# Nanobody mutants against 50S ribosomal protein L7ae

The target was 50S ribosomal protein L7ae from unclassified Eubacteriales.

Target sequence: MNKALGMIGLAKRAGKITSGEFLCEKTIKNGQSHLIIIAADISENAKKAILNACSNYGVEYIEFSSSAELGKAIGADSRMVISVNDENFKNAILSKIERIDE

Starting nanobody, numbered sequentially along the chain: EVQLVESGGGTVQPGGSLRLSCEVSGTISRIYALGWDRQAPGKQRELVATINSDGRTTYADSVKGRFAISRDKDKNTVYLEMNNLKPEDTAVYYCDVGFTSPGSGEIIESWGQGTQVTVSS

Here is the predicted structure of the unmutated complex.
């Protein structure tokens, strides 16, 4: 369906995705995260926590899609936060998102 | 350009076994994941099994304990051993690969033409 969601799914199958607020904060702090994807329907408290971590550790983030769609893309129910742990997949995902905006 | 050639499909009785093979050829820089999908008539394509570059495998719940995915890194070949086959396993099985093209550096996912597996009583 969405090419960006398809690329996120491939990244998951490749072992390059971490999901969930707690685990994503760990990947931000330990330097494994290259991109944080935040669902548009994330709660304000969870959003503040993850964005503070991104700012403190210099990790890029985007707001994209919904928790239902992100969860489905990685074979899960719903996910508010996803960490992309590979630079090549970060670039591939962002490329698909930018093409949608055009 | 990447080509995927599936083989090993056929017709078997319930309880039977088949081994599918997929040879991945062409210009590729890095393989991130290999896998098998299937599509039965009138149904959506579903993921059956995956193996990533670290050797980690995953399986759909419907095939766990009966199917095994493996890879021969020297030949870029992925296998699906299918045991204790059931009528509901009847489908066209597609090999898939996620990889980086050395020319463009782009991450691409490709599928083969498929091989038919029929389990009839």
């Amino acid at each position: 369906m969405n090419k960006a969601l398809g690329m996120i799914g491939l990244a998951k199958r490749a072992g390059k995705i971490t999901s969930g607020e707690f685990l994503c904060e760990k990947t931000i702090k330990n330097g494994q995260s290259h991109l944080i994807i935040i669902a548009a329907d994330i709660s304000e408290n969870a959003k503040k926590a993850i964005l503070n971590a991104c700012s403190n550790y210099g990790v890029e983030y985007i707001e994209f899609s919904s928790s239902a769609e992100l969860g489905k893309a990685i074979g899960a129910d719903s996910r508010m936060v996803i960490s992309v742990n590979d630079e090549n997949f970060k670039n591939a995902i962002l490329s698909k998102i930018e093409r949608i905006d055009e | 350009e990447v080509q995927l050639v599936e083989s090993g499909g056929g017709t078997v009785q319930p309880g039977g076994s088949l081994r599918l093979s997929c040879e991945v050829s062409g210009t590729i820089s890095r393989i991130y994941a290999l896998g098998w999908d299937r599509q039965a008539p009138g149904k959506q394509r579903e993921l059956v099994a995956t193996i990533n570059s670290d050797g980690r495998t995953t399986y759909a719940d419907s095939v766990k304990g009966r199917f095994a995915i493996s890879r021969d890194k020297d030949k870029n070949t992925v296998y699906l051993e299918m045991n204790n086959l059931k009528p509901e396993d009847t489908a066209v099985y597609y090999c898939d690969v996620g990889f980086t093209s050395p020319g463009s550096g782009e991450i691409i996912e490709s599928w083969g033409q498929g091989t038919q597996v029929t389990v009839s009583s």

All structures and binding changes were computed, reflecting how a structure prediction model judged each interface, and none was measured.

## 1. I107->D

I107->D gave a large predicted loss in complex formation relative to the parent (the best design so far, here the starting nanobody). The binder's I107, in CDR3, had packed against target M7, N88, F89 and A92. The mutant could not be placed confidently, probably because a carboxylate is costly to bury in this mostly nonpolar patch.

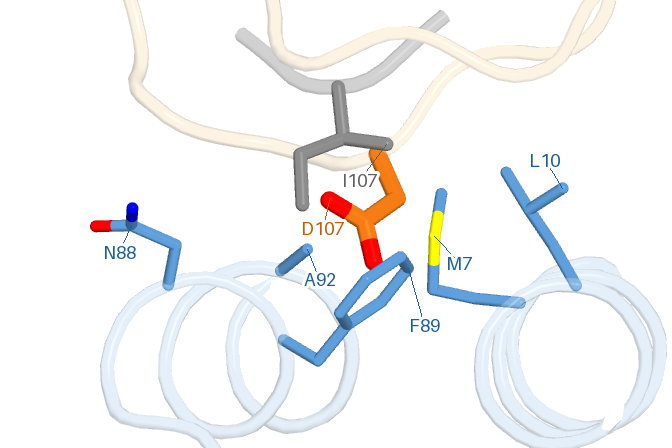
I107->D laid onto the parent's pose near target M7, N88, F89 and A92, with the old side chain gray, the new one orange and target residues blue. The close-ups each come from a single predicted structure, whose polar contacts are dashed; only those that persist from model to model count as bonds in the text.

## 2. D96->L + I108->A + E109->V

These CDR3 replacements likely made the binder much looser than the parent. D96 and E109 had formed salt bridges with target R13, while I108 grazed target L10. No reliable pose emerged, plausibly because the arginine lost its acidic partners.

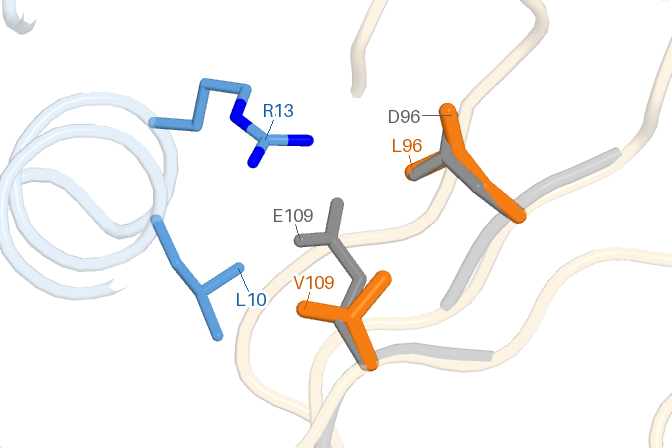
E109->V and D96->L laid onto the parent's pose near target L10 and R13.

## 3. S29->F + A33->L + I107->L

Incorporating these replacements was predicted to reduce affinity sharply. In the binder's CDR1, S29 had made no steady contact and A33 had rested on target R13. The mutant's placement was uncertain. Leucine may have crowded position 33 or fitted poorly at 107, but the effects were not separated.

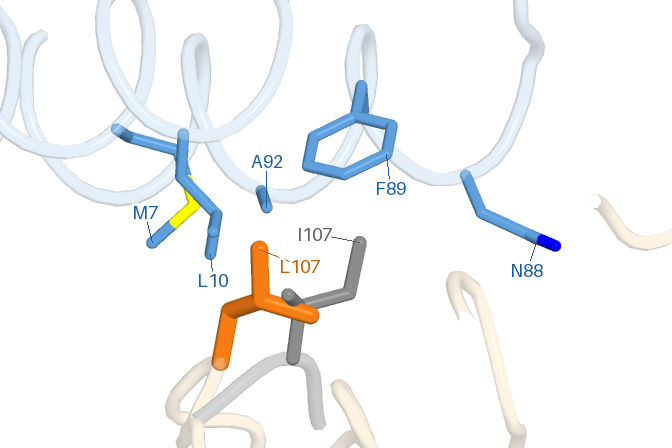
I107->L near target M7, L10, N88, F89 and A92.

## 4. N52->R

The computed consequence of N52->R was a loss in binding. N52, in CDR2, had packed on target A14, and no dependable pose remained. A long, cationic side chain probably suited neither this small contact nor the nearby target R13.

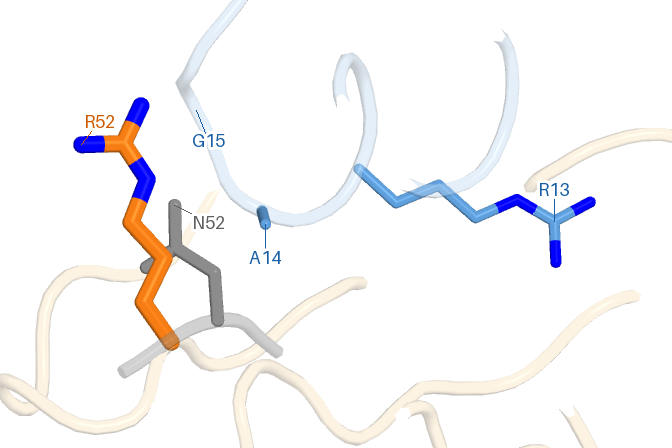
N52->R near target R13, A14 and G15.

## 5. N52->R + G98->K + I107->V

This mutant was expected to bind far more loosely than the parent, and its position was unresolved. Besides repeating the unfavorable arginine, it put lysine where CDR3 glycine had brushed target L10, adding more positive charge near target R13. The effect of shortening I107 could not be distinguished.

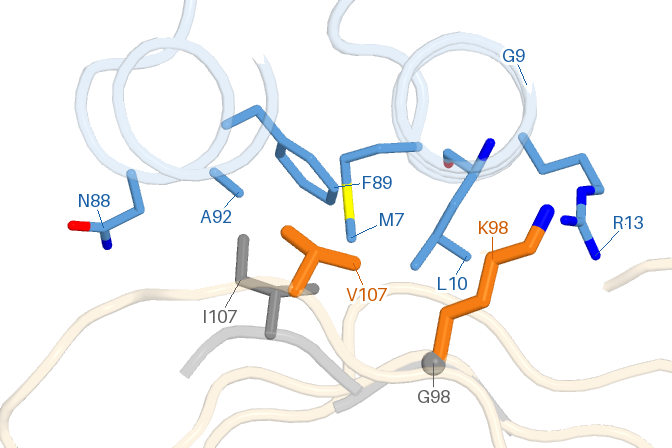
I107->V and G98->K laid onto the parent's pose near target M7, L10, R13 and F89.

## 6. Y32->V + D96->S + G98->P

Introducing this set greatly lowered predicted affinity, leaving no trustworthy pose. The binder's Y32, in CDR1, had packed on target A14 and F89 and hydrogen-bonded to N88. Valine lacks that reach and hydroxyl, serine could not preserve the D96 salt bridge, and proline may have strained CDR3.

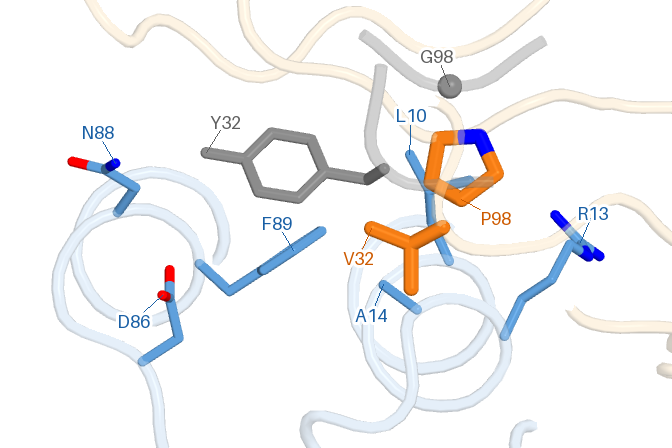
G98->P and Y32->V near target L10, A14, N88 and F89.

## 7. Y32->H + N52->L + G98->E

For complex formation, the predicted result was a loss, with no settled binding mode. Histidine offered a smaller ring toward target F89, leucine replaced the amide beside A14, and glutamate put charge near L10. Any of these could have contributed.

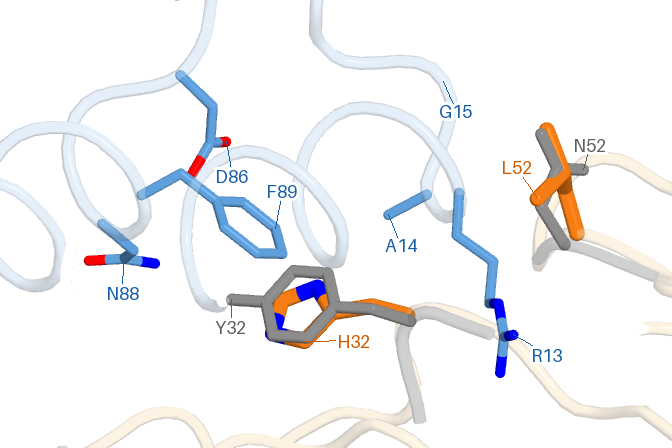
Y32->H and N52->L near target A14, N88 and F89.

## 8. Y32->M + D96->Y + G98->F

These replacements likely loosened binding relative to the parent, and the complex was not confidently modelled. They removed the tyrosine hydrogen bond to target N88 and the aspartate charge facing R13, while the new rings may have crowded the surface around L10.

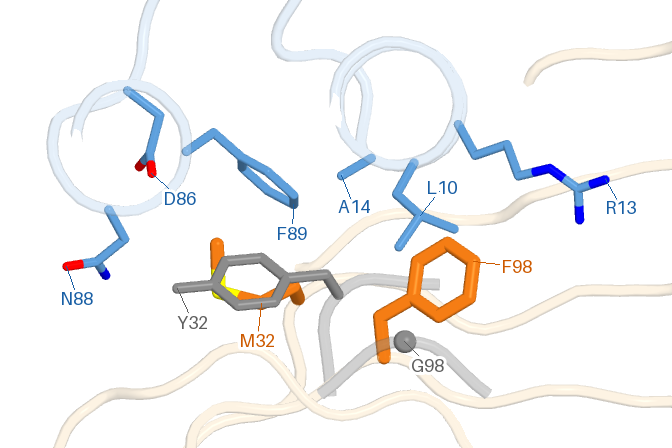
Y32->M and G98->F near target L10, R13, N88 and F89.

## 9. G98->A

Incorporating G98->A alone reduced predicted affinity. Although the glycine had only skimmed target L10, an added methyl left the pose uncertain. Position 98 may have lacked room or needed a glycine backbone conformation, consistent with the earlier mutants there.

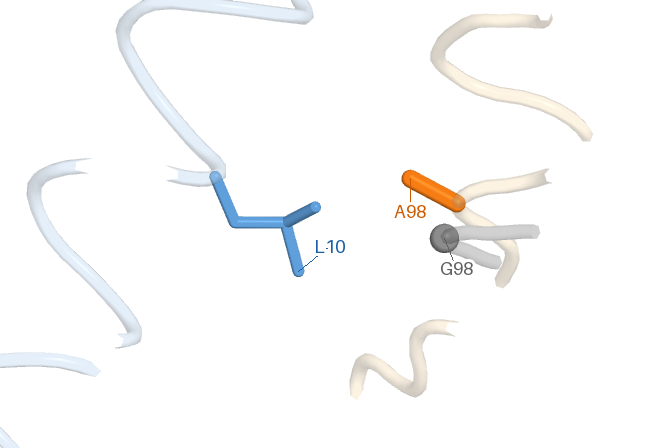
G98->A near target L10.

## 10. R30->K + Y32->L + E109->P

The modelled effect was weaker complex formation, without a credible pose. Lysine kept the CDR1 positive charge that had lain close to target K16. Leucine gave up the hydrogen bond to target N88 and proline the salt bridge to R13, both plausible costs.

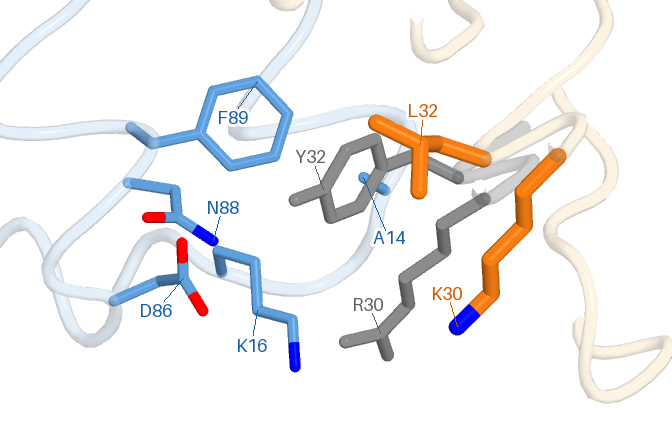
Y32->L and R30->K near target A14, K16, N88 and F89.

## 11. A33->V + D54->G + D96->N

This combination likely made a tighter binder, and it became the parent. V33 extended the alanine's packing on target R13 to A14, while N96 hydrogen-bonded to R13 in place of the salt bridge. The binder's E109 also lost its bridge to R13, but framework D37 gained one. Position 54, in CDR2, made no steady contact before or after. Fuller packing and rearranged charge pairing may both have helped.

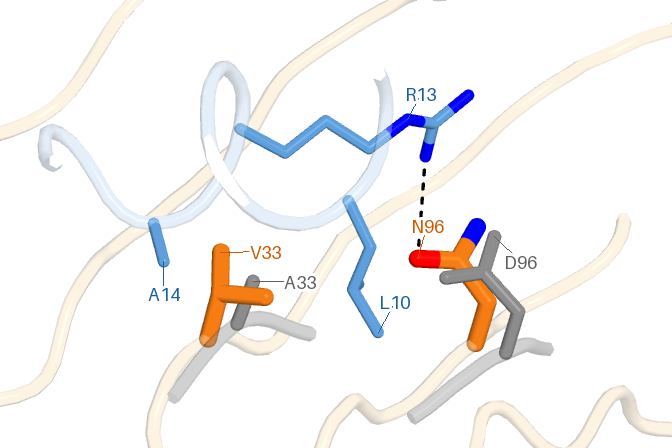
A33->V and D96->N near target L10, R13 and A14.

## 12. Y32->L + V33->I + N96->F

Adding these replacements to the new parent was predicted to cut affinity severely, and no clear pose survived. Leucine and phenylalanine could not maintain the hydrogen bonds to target N88 and R13, respectively, and isoleucine may have overfilled the space beside R13 and A14.

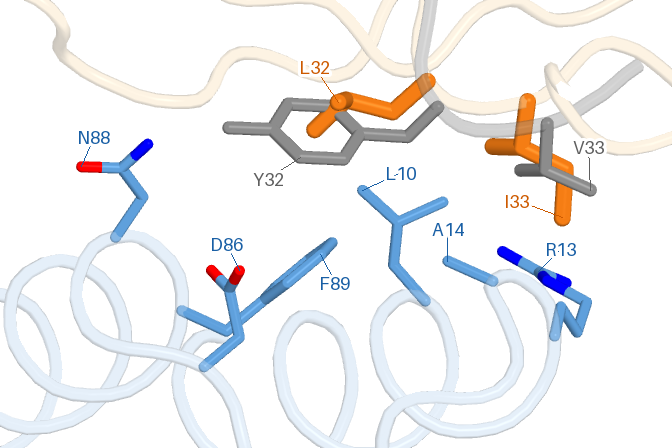
V33->I and Y32->L near target R13, A14, N88 and F89.

## 13. V33->A + N96->D + G105->S

The computed outcome was a large loss, with the binder's placement in doubt. Positions 33 and 96, both facing target R13, reverted to their starting residues, while G105 in CDR3 had made no steady contact. This suggested that V33, N96 or both mattered, although the serine was not tested alone.

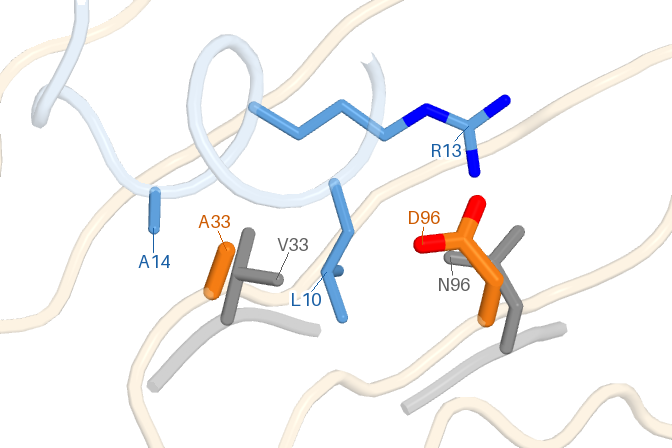
V33->A and N96->D near target L10, R13 and A14.

## 14. E109->Q

E109->Q likely tightened binding and was carried forward. The parent's glutamate, no longer paired with target R13, had packed on L10. Glutamine kept that contact, and the binder's framework L47 regained packing on R13. A neutral amide probably cost less than an unpaired charge beside leucine.

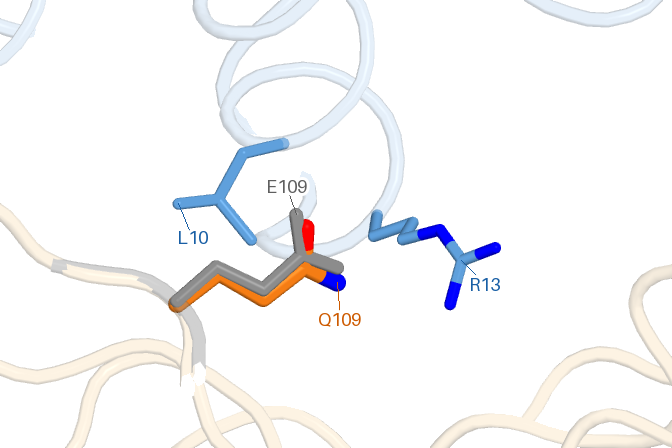
E109->Q near target L10 and R13.

## 15. F99->Y + G105->S + I107->V

Incorporating these CDR3 replacements boosted predicted affinity, giving the next parent. S105 made new hydrogen bonds with target N91, including through the backbone. V107 kept the packing on target M7, N88 and F89, lost A92, and gained a backbone-to-backbone hydrogen bond with N88. Position 99 still lacked steady contact.

Elsewhere, the binder's Y32 gained packing and a hydrogen bond with target D86, V33 reached L10, and N96 lost its hydrogen bond to R13. The loop may have seated more closely, but no replacement could be credited alone, and both S105 and V107 had appeared in poorer mutants.

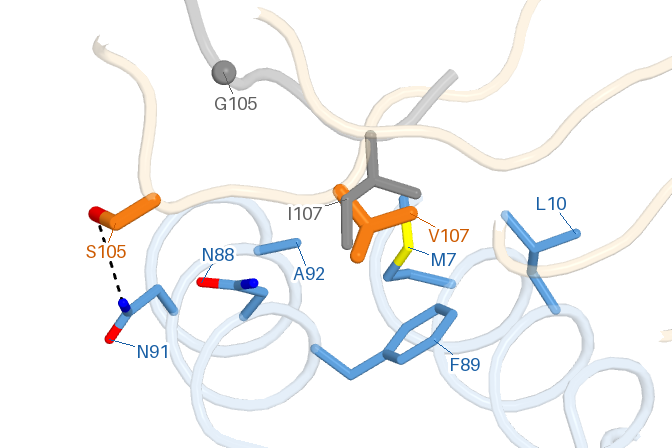
I107->V and G105->S near target M7, N88, F89 and N91.

## 16. R30->N + V33->D + S105->G

Complex formation was predicted to suffer greatly, and the mutant had no assured pose. Asparagine removed the like charge near target K16, but glycine deleted the hydroxyl beside N91. Aspartate put a charge where valine had packed on L10, R13 and A14, probably a poor exchange despite the nearby arginine.

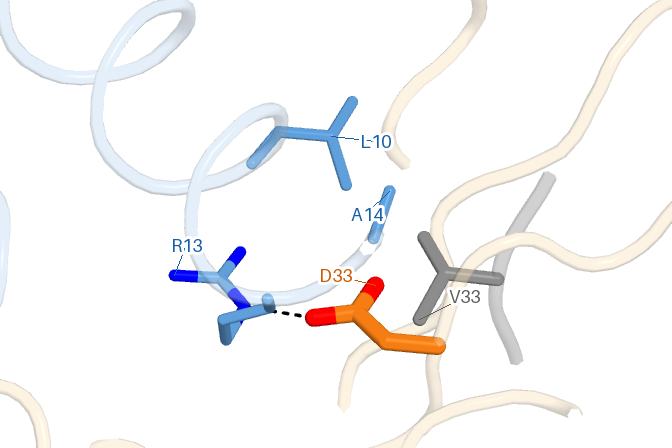
V33->D near target L10, R13 and A14.

## 17. V33->Q

V33->Q likely made the binder far looser than the parent. Glutamine touched target L10 but lost the packing on R13 and A14, and the binder's D37 lost its salt bridge to R13. A compact nonpolar residue here apparently helped to position the arginine.

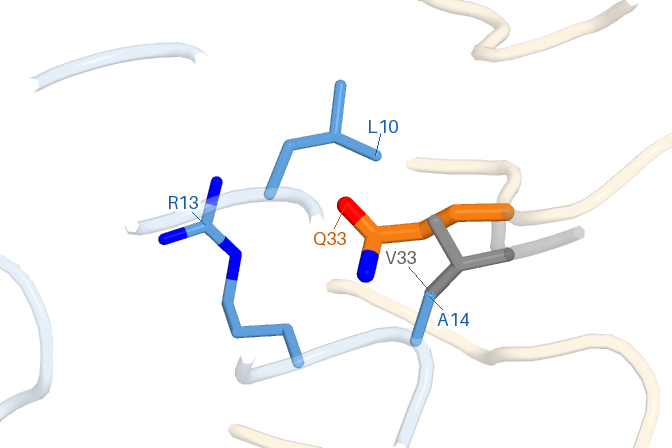
V33->Q near target L10, R13 and A14.

## 18. R30->K + N52->D + T100->I

Incorporating this set left predicted affinity about unchanged, and the parent was retained. K30 made no steady contact, ending the close approach to target K16. D52 still packed on target A14, and I100 in CDR3 packed on N88 as threonine had. These positions seemed tolerant of such changes, though opposing effects could have cancelled.

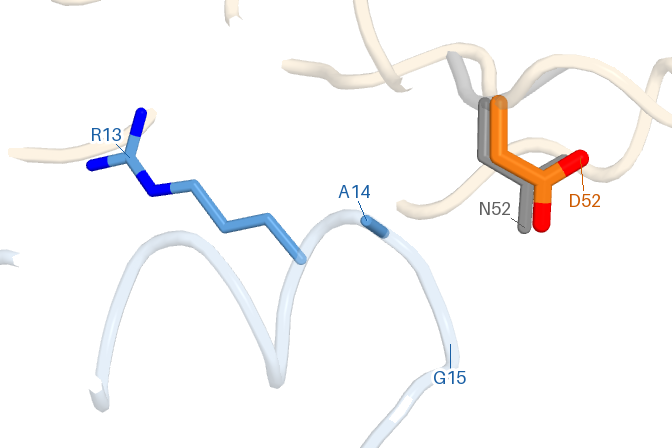
N52->D near target R13, A14 and G15.

## What the predictions favored

The best design was mutant 15, carrying A33->V + D54->G + D96->N + F99->Y + G105->S + I107->V + E109->Q. Its interface was confidently modelled, and its predicted binding far exceeded that of the starting nanobody.

Final sequence: EVQLVESGGGTVQPGGSLRLSCEVSGTISRIYVLGWDRQAPGKQRELVATINSGGRTTYADSVKGRFAISRDKDKNTVYLEMNNLKPEDTAVYYCNVGYTSPGSSEVIQSWGQGTQVTVSS

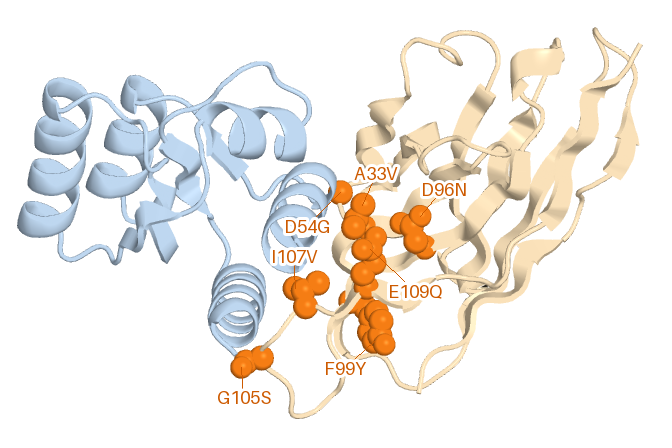
The final complex, with the target pale blue, the binder pale orange and side chains differing from the start as orange spheres.

Around target L10, R13 and A14, the predictions favored a compact nonpolar valine at binder position 33, an acidic partner for R13 at D37, and neutral glutamine at 109. The binder's L47 and T50 also packed on R13, with a short polar residue at 52 against A14.

On the adjoining surface, the preferred design placed valine at 107 against target M7, N88 and F89, and kept Y32 to pack on F89 and hydrogen-bond to D86 and N88. The binder's S105 and E106 supplied hydrogen bonds to target N91 and S95, respectively.

The predictions disfavored aspartate at 107, glutamine at 33, arginine at 52 and even alanine in place of G98. Every mutant lacking Y32 or carrying a bulky nonpolar residue at 96 also fared worse, although always alongside other replacements.